# A helical minibinder against a Paenibacillus DUF2384 protein

The starting design is a 92-residue, four-helix minibinder that lays its third helix and the following loop across the DUF2384 domain-containing protein of Paenibacillus sp. N3.4. All structures and outcomes here are computed estimates, not measurements.

Target sequence, possibly one domain of the protein: MLSYISPELISNKTWNLLNFPSGVFLMNGVEVLAREYKESTWLNYLNYCKIRILSLTNESRNCLDDLEIDTEIKIVLIVRFQSYAREWLHKKVPALDEQKPMELLATESGTKAVKEALLRIPD

Starting design: MKLTLEELKEKAKEFLEVLEEYLKNEERLYEEIKEYKEEVKEIKTLLEAKAFIKYIFYKFHPGPPSPNPKLNEKLEEMSEIVKEIKEELKEQ

Co-folded model of the target and the binder:
Amino acid sequence: MLSYISPELISNKTWNLLNFPSGVFLMNGVEVLAREYKESTWLNYLNYCKIRILSLTNESRNCLDDLEIDTEIKIVLIVRFQSYAREWLHKKVPALDEQKPMELLATESGTKAVKEALLRIPD
Amino acid sequence: MKLTLEELKEKAKEFLEVLEEYLKNEERLYEEIKEYKEEVKEIKTLLEAKAFIKYIFYKFHPGPPSPNPKLNEKLEEMSEIVKEIKEELKEQ
Repeated sequence: MLSYISPELISNKTWNLLNFPSGVFLMNGVEVLAREYKESTWLNYLNYCKIRILSLTNESRNCLDDLEIDTEIKIVLIVRFQSYAREWLHKKVPALDEQKPMELLATESGTKAVKEALLRIPD
Repeated sequence: MKLTLEELKEKAKEFLEVLEEYLKNEERLYEEIKEYKEEVKEIKTLLEAKAFIKYIFYKFHPGPPSPNPKLNEKLEEMSEIVKEIKEELKEQ
């Protein structure tokens, strides 16, 4: 019965207060999401999005052309949201502690939080 | 309303069960949800429960409404709980 205990289950004890970094319960959503961000996960998803965007309409692909934000982020936004992407960028997002993604892109930490939020949106 | 330890753990469990149903095809997130369902069992204090709920809320509430009304209803409920937790902790 070697499959009855997986390494992932053994390592799942990271969430109790004894294993949390000091101040975790005081973290806001931006801090939580920025901490979870991994460049490799982003790049893997970005590569998928670069393929998927080719199957979208020209209207969707071009809906963010006038915005001065990073091209990688535009690609992922368009694949996740299509024409809704612009609205999402300017709305207060609960997971981002009611902050606007567009404003968060002004900092490195805010950018990581926005990227992680995009990785966590259900299809 | 101030929830007890047991009520907070039940709310966290209910949230995770709804998320599990909705995200079963999202392998990365589904595995995280399974881990969190086990971790809720280890919560022993009110402070741990509040921290846990805020943590999973931020990780699973990306903002846009879902087409599923059951998920949207649970997300709204959890938003109110997190709002009260933040007020109790005097968060900025």

The binder's third helix runs from target Phe25 and Trp15 toward target Glu36 and Pro94, and the loop continues past target Trp88, Ile121 and Phe81. The second helix faces target Glu116 and Arg120. Each design is made from, and compared with, the best design so far.

## The fourth helix and the surface around target Pro94

With Leu89→Glu in place, the binder is predicted to outperform the starting design, and the change is kept. Either side chain at this fourth-helix position only grazes target Phe25. The binder shifts on the target, but the local contacts do not explain the gain.

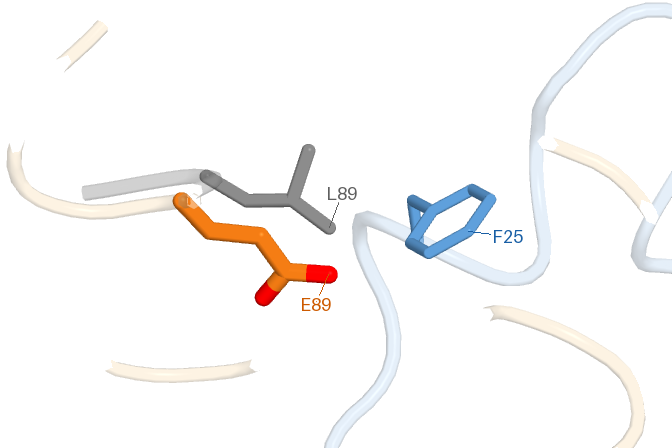
Leu89→Glu beside target Phe25, with the old side chain gray, the new one orange and target residues blue. Each close-up shows one of several predicted models, with close polar atoms joined by dashes; the text goes by what most predictions agree on, which may be fewer bonds.

With Pro62→Phe, the modelled association seems to deteriorate, so proline stays. In the loop, proline rests on target Ile121 and hydrogen-bonds through its backbone to target Trp88. Phenylalanine does the same and also reaches target Ala95, Ala117 and Arg120, added contacts that leave the decline unexplained.

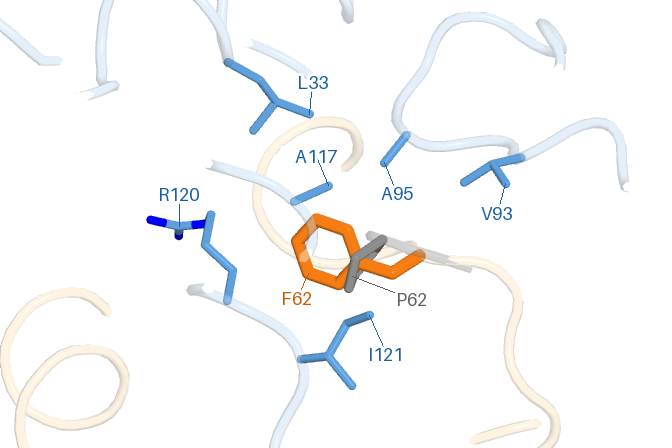
Pro62→Phe among target Leu33, Ala95, Ala117, Arg120 and Ile121.

In this binder, Phe57→Tyr with Lys86→Phe greatly reduces predicted binding. Beforehand, third-helix Phe57 lies against target Pro94, and fourth-helix Lys86 forms a salt bridge with target Asp97. The variant cannot be placed reliably; an awkward hydroxyl or the lost charge could be responsible.

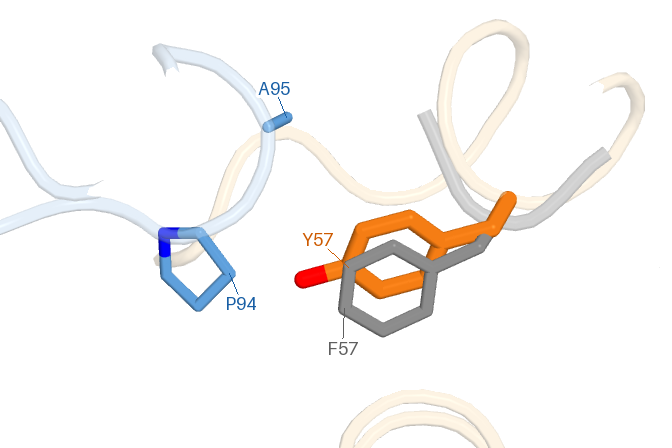
Phe57→Tyr beside target Pro94 and Ala95.

## The loop after the third helix

For the His61→Val variant, the computed affinity declines. Histidine leans on target Pro94 and shares a backbone hydrogen bond with target Ala95, whereas valine merely touches Ala95. Binder Tyr55 also leaves target Trp15, and binder Pro62 leaves target Ile121, suggesting that the branched side chain disturbs the wider fit.

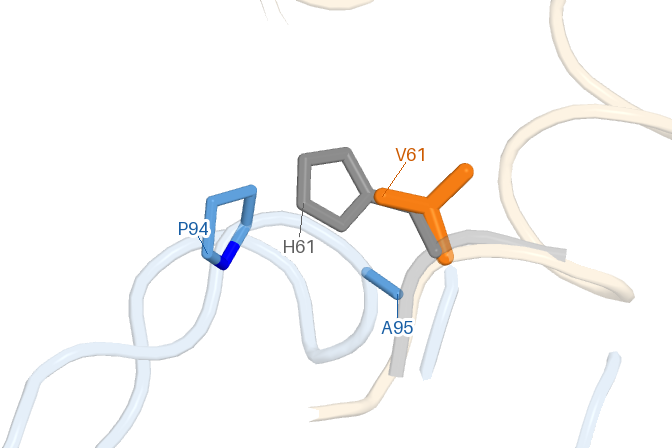
His61→Val beside target Pro94 and Ala95.

Assuming the binder acquires Pro64→Val and Asn72→Asp, the complex is expected to be more stable, and both changes are carried forward. Valine keeps proline's nonpolar contacts with target Phe81 and Ile121 but loses target Tyr84. The hydrogen bond to target Trp88 passes from binder Pro62 to Gly63, and binder Tyr58 gains a bond to target Asp97. Removing proline may let the loop resettle. Neither residue at position 72, in the fourth helix, steadily touches the target, but its contribution cannot be separated.

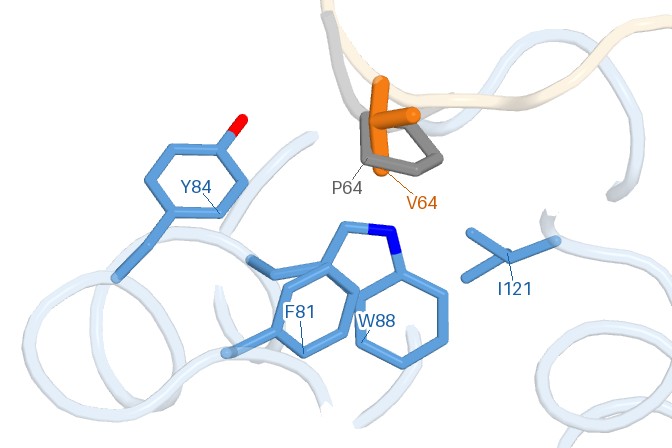
Pro64→Val among target Phe81, Tyr84, Trp88 and Ile121.

With His61→Ile in place, the binder is predicted to fall far below the best design so far. Histidine here rests on target Pro94 and Ala95, while isoleucine yields no dependable arrangement. Like valine, it branches close to the backbone, which may suit this spot less than a flat ring.

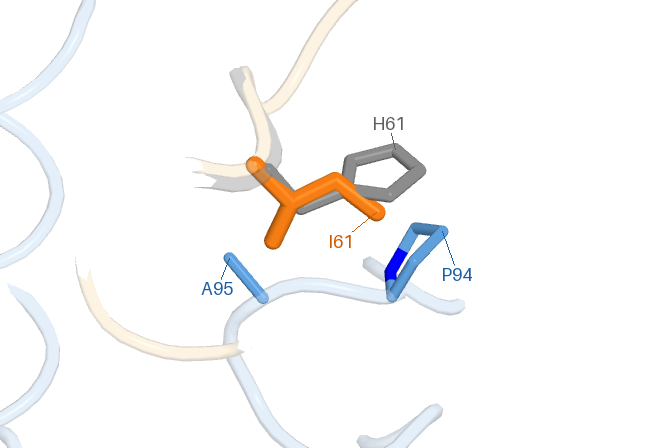
His61→Ile beside target Pro94 and Ala95.

## The second and third helices

With Glu32→Trp and Leu47→Asn, the modelled association seems to deteriorate sharply, and the binder's position becomes uncertain. Second-helix Glu32 otherwise pairs with target Arg120, and third-helix Leu47 covers target Phe25. Replacing the acid with a bulky ring, or the greasy side chain with an amide, could each be costly.

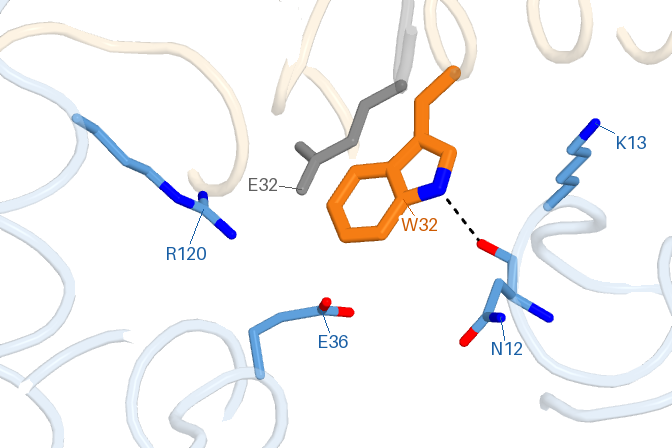
Glu32→Trp near target Asn12, Lys13, Glu36 and Arg120.

In this binder, Phe60→Tyr reduces predicted binding. At the end of the third helix, either ring only brushes target Arg120. The hydroxyl gains no evident partner, and binder Lys59 loses touch with target Val32, perhaps reflecting a small displacement.

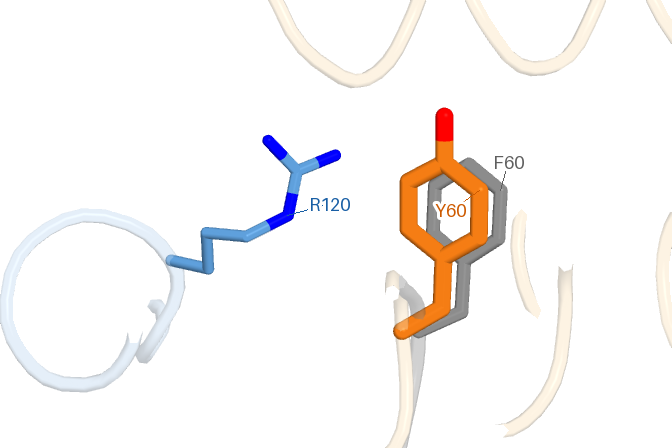
Phe60→Tyr beside target Arg120.

For the Arg28→Gln variant, the computed affinity declines steeply, and no trustworthy complex emerges. This second-helix arginine forms a salt bridge with target Glu116, which neutral glutamine cannot reproduce. That attraction apparently outweighs any repulsion from nearby target Arg120.

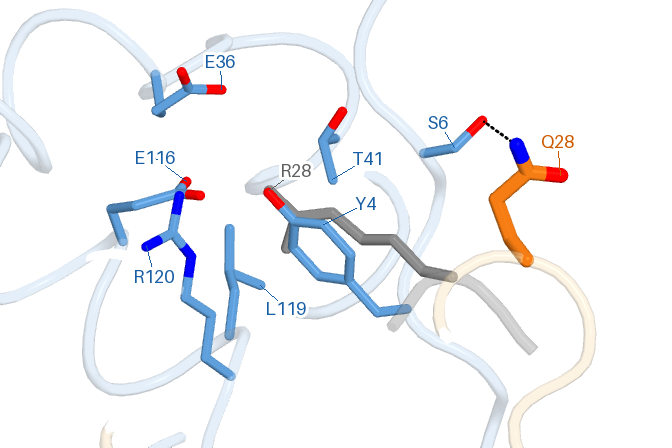
Arg28→Gln near target Thr41, Glu116, Leu119 and Arg120.

Assuming the binder acquires Leu47→Phe and Phe52→Arg, the complex is expected to be far less stable, with its geometry unresolved. The original third-helix residues lie against target Phe25 and Trp15, respectively. A larger ring may crowd the first site, or arginine may bury a charge at the second.

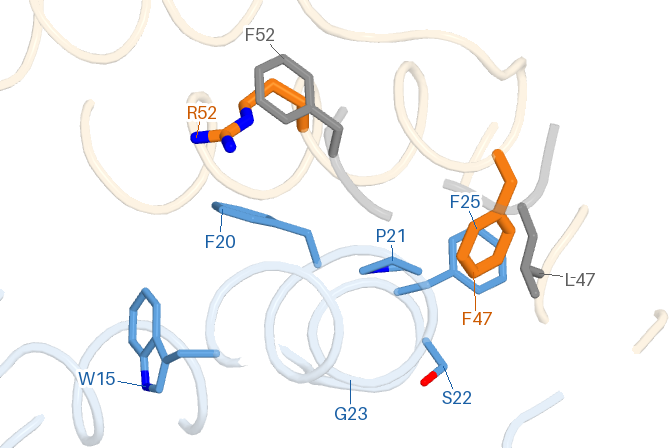
Leu47→Phe and Phe52→Arg near target Trp15, Phe20 and Phe25.

With Lys59→Glu in place, the binder is predicted to underperform the best design so far by a wide margin. This third-helix lysine lies along target Val32, Glu36 and Arg120, pairing its charge with Glu36 and bonding through its backbone to Arg120. The variant has no reliable placement, plausibly because acid would now face acid.

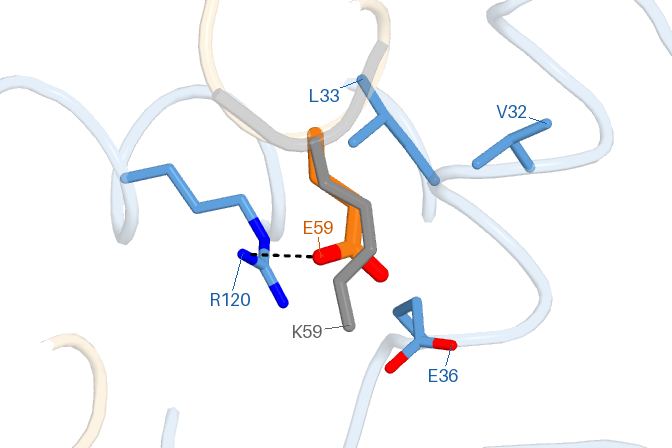
Lys59→Glu among target Val32, Leu33, Glu36 and Arg120.

With Lys50→Phe, the modelled association seems to weaken. Neither side chain at this third-helix position consistently reaches the target, so the effect is presumably indirect. Binder Tyr58 loses its hydrogen bond to target Asp97, and the bond to target Trp88 returns from binder Gly63 to Pro62.

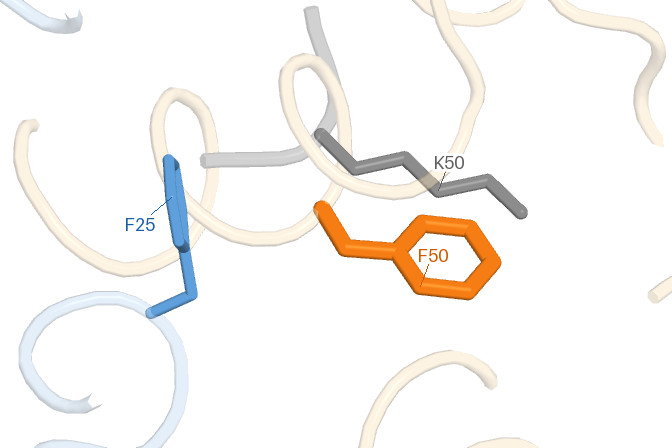
Lys50→Phe near target Phe25.

## The charged patch at target Glu116 and Arg120

In this binder, Glu32→Asp greatly reduces predicted binding. Glutamate forms a salt bridge with target Arg120, while aspartate makes no lasting target contact, and binder Phe57 also slips off target Pro94. Since the charge is unchanged and the side chain is one carbon shorter, reach appears to matter.

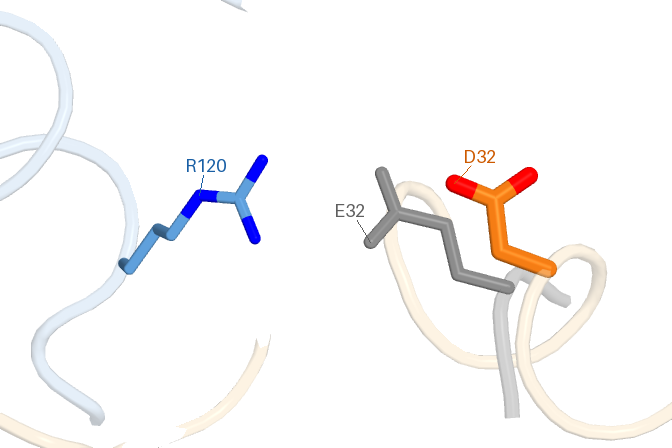
Glu32→Asp beside target Arg120.

For the variant with Leu23→Val and Glu32→Lys, the computed affinity drops sharply, leaving no credible placement. Valine shortens a first-helix side chain that rests on target Pro122, and lysine puts a positive charge where glutamate pairs with target Arg120. Repulsion is plausible, but either change could contribute.

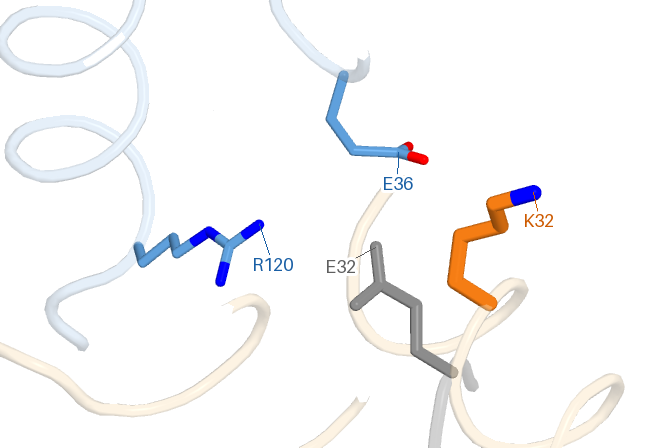
Glu32→Lys near target Glu36 and Arg120.

Assuming the binder acquires Arg28→Glu and Phe52→Asn, the complex is expected to be much less stable. The partner of target Glu116 reverses its charge, and the ring against target Trp15 becomes a small amide. Both look unfavorable, although the new contacts cannot be established.

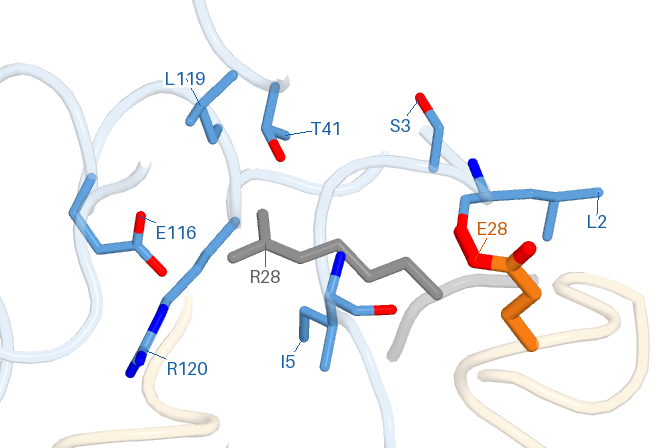
Arg28→Glu near target Thr41, Glu116, Leu119 and Arg120.

## Where the third helix meets the loop

With Pro62→Phe in place, now alongside Val64 and Asp72, the binder is predicted to far outperform the best design so far, and the change is kept. Proline here only skims target Ile121 and Pro122. Phenylalanine settles among target Leu33, Ala95, Ala117, Arg120 and Ile121, a largely nonpolar pocket suited to a ring, and its backbone bonds to target Trp88. Hydrogen bonds also form from binder Arg28, His61 and Gly63 to target Leu119, Ala95 and Lys91, respectively.

The same change is unfavorable alongside Pro64 and Asn72, where the ring does not engage target Leu33. A loop freed of Pro64 may let it sit deeper, though a role for Asp72 is not excluded.

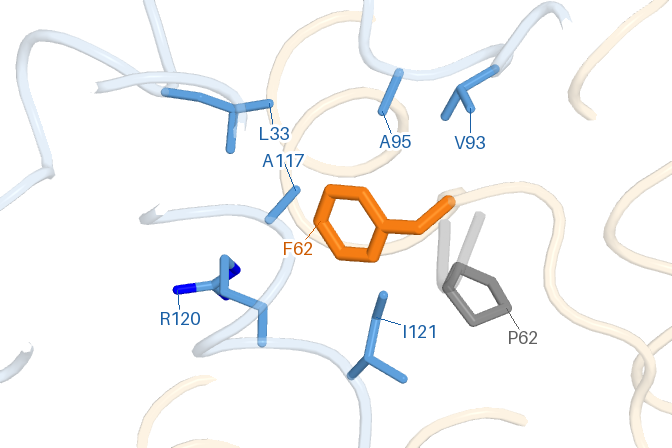
Pro62→Phe among target Leu33, Ala95, Ala117, Arg120 and Ile121, with the old binder laid onto the new pose.

With Lys59→Ile, the modelled association seems to deteriorate severely. Isoleucine still touches target Arg120 but loses the backbone hydrogen bond to it and the salt bridge with target Glu36. As with glutamate here, the missing positive charge is a likely cause.

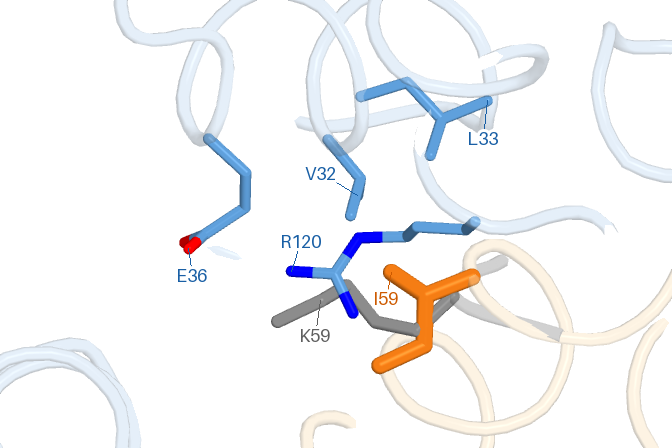
Lys59→Ile among target Val32, Leu33, Glu36 and Arg120.

In this binder, Phe60→Glu greatly reduces predicted binding. Glutamate gains a salt bridge with target Arg120, which phenylalanine hardly reaches, so the contacts do not account for the loss. Because tyrosine also fares worse, the plain hydrophobic ring may support the binder's own fold.

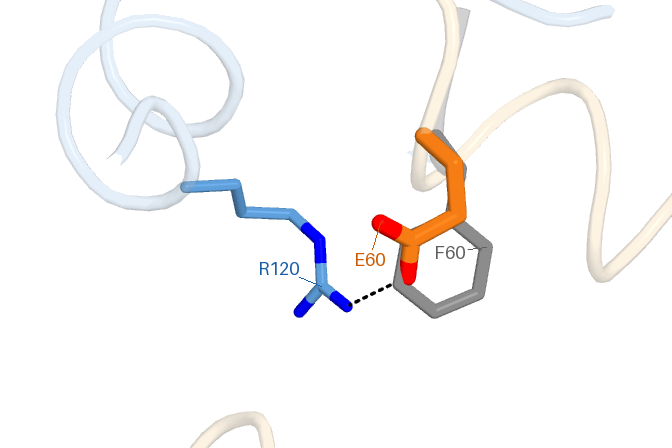
Phe60→Glu beside target Arg120.

## The whole interface

The best design overall carries Pro62→Phe, Pro64→Val, Asn72→Asp and Leu89→Glu. It is predicted to bind far better than the starting design, with a confidently modelled interface.

Final design: MKLTLEELKEKAKEFLEVLEEYLKNEERLYEEIKEYKEEVKEIKTLLEAKAFIKYIFYKFHFGVPSPNPKLDEKLEEMSEIVKEIKEEEKEQ

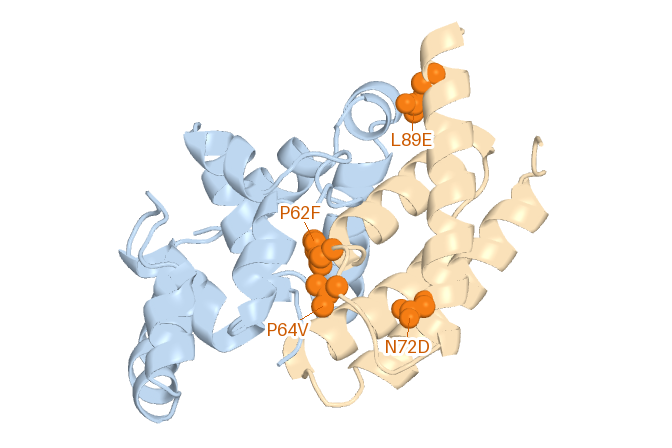
The final complex, with the target pale blue, the binder pale orange and side chains that differ from the start as orange spheres.

The predictions favor a binder that answers the target's charges with long, oppositely charged side chains: Arg28 for target Glu116, Glu32 for target Arg120 and Lys59 for target Glu36. In the loop, they favor the flat ring of His61 against target Pro94 and Phe62 in the pocket between target Leu33 and Ile121, the latter when accompanied by Val64 and Asp72. Nonpolar Leu23, Leu47, Phe52 and Phe57 cover target Pro122, Phe25, Trp15 and Pro94 and seem worth keeping, although they are changed only in pairs with other positions. Binder Tyr55 and Tyr58 supply untested aromatic contacts around target Val32.

The predictions disfavor neutralizing or reversing the charged partners, shortening binder Glu32, placing valine or isoleucine at position 61, and adding polarity at position 60, even when that brings a new salt bridge.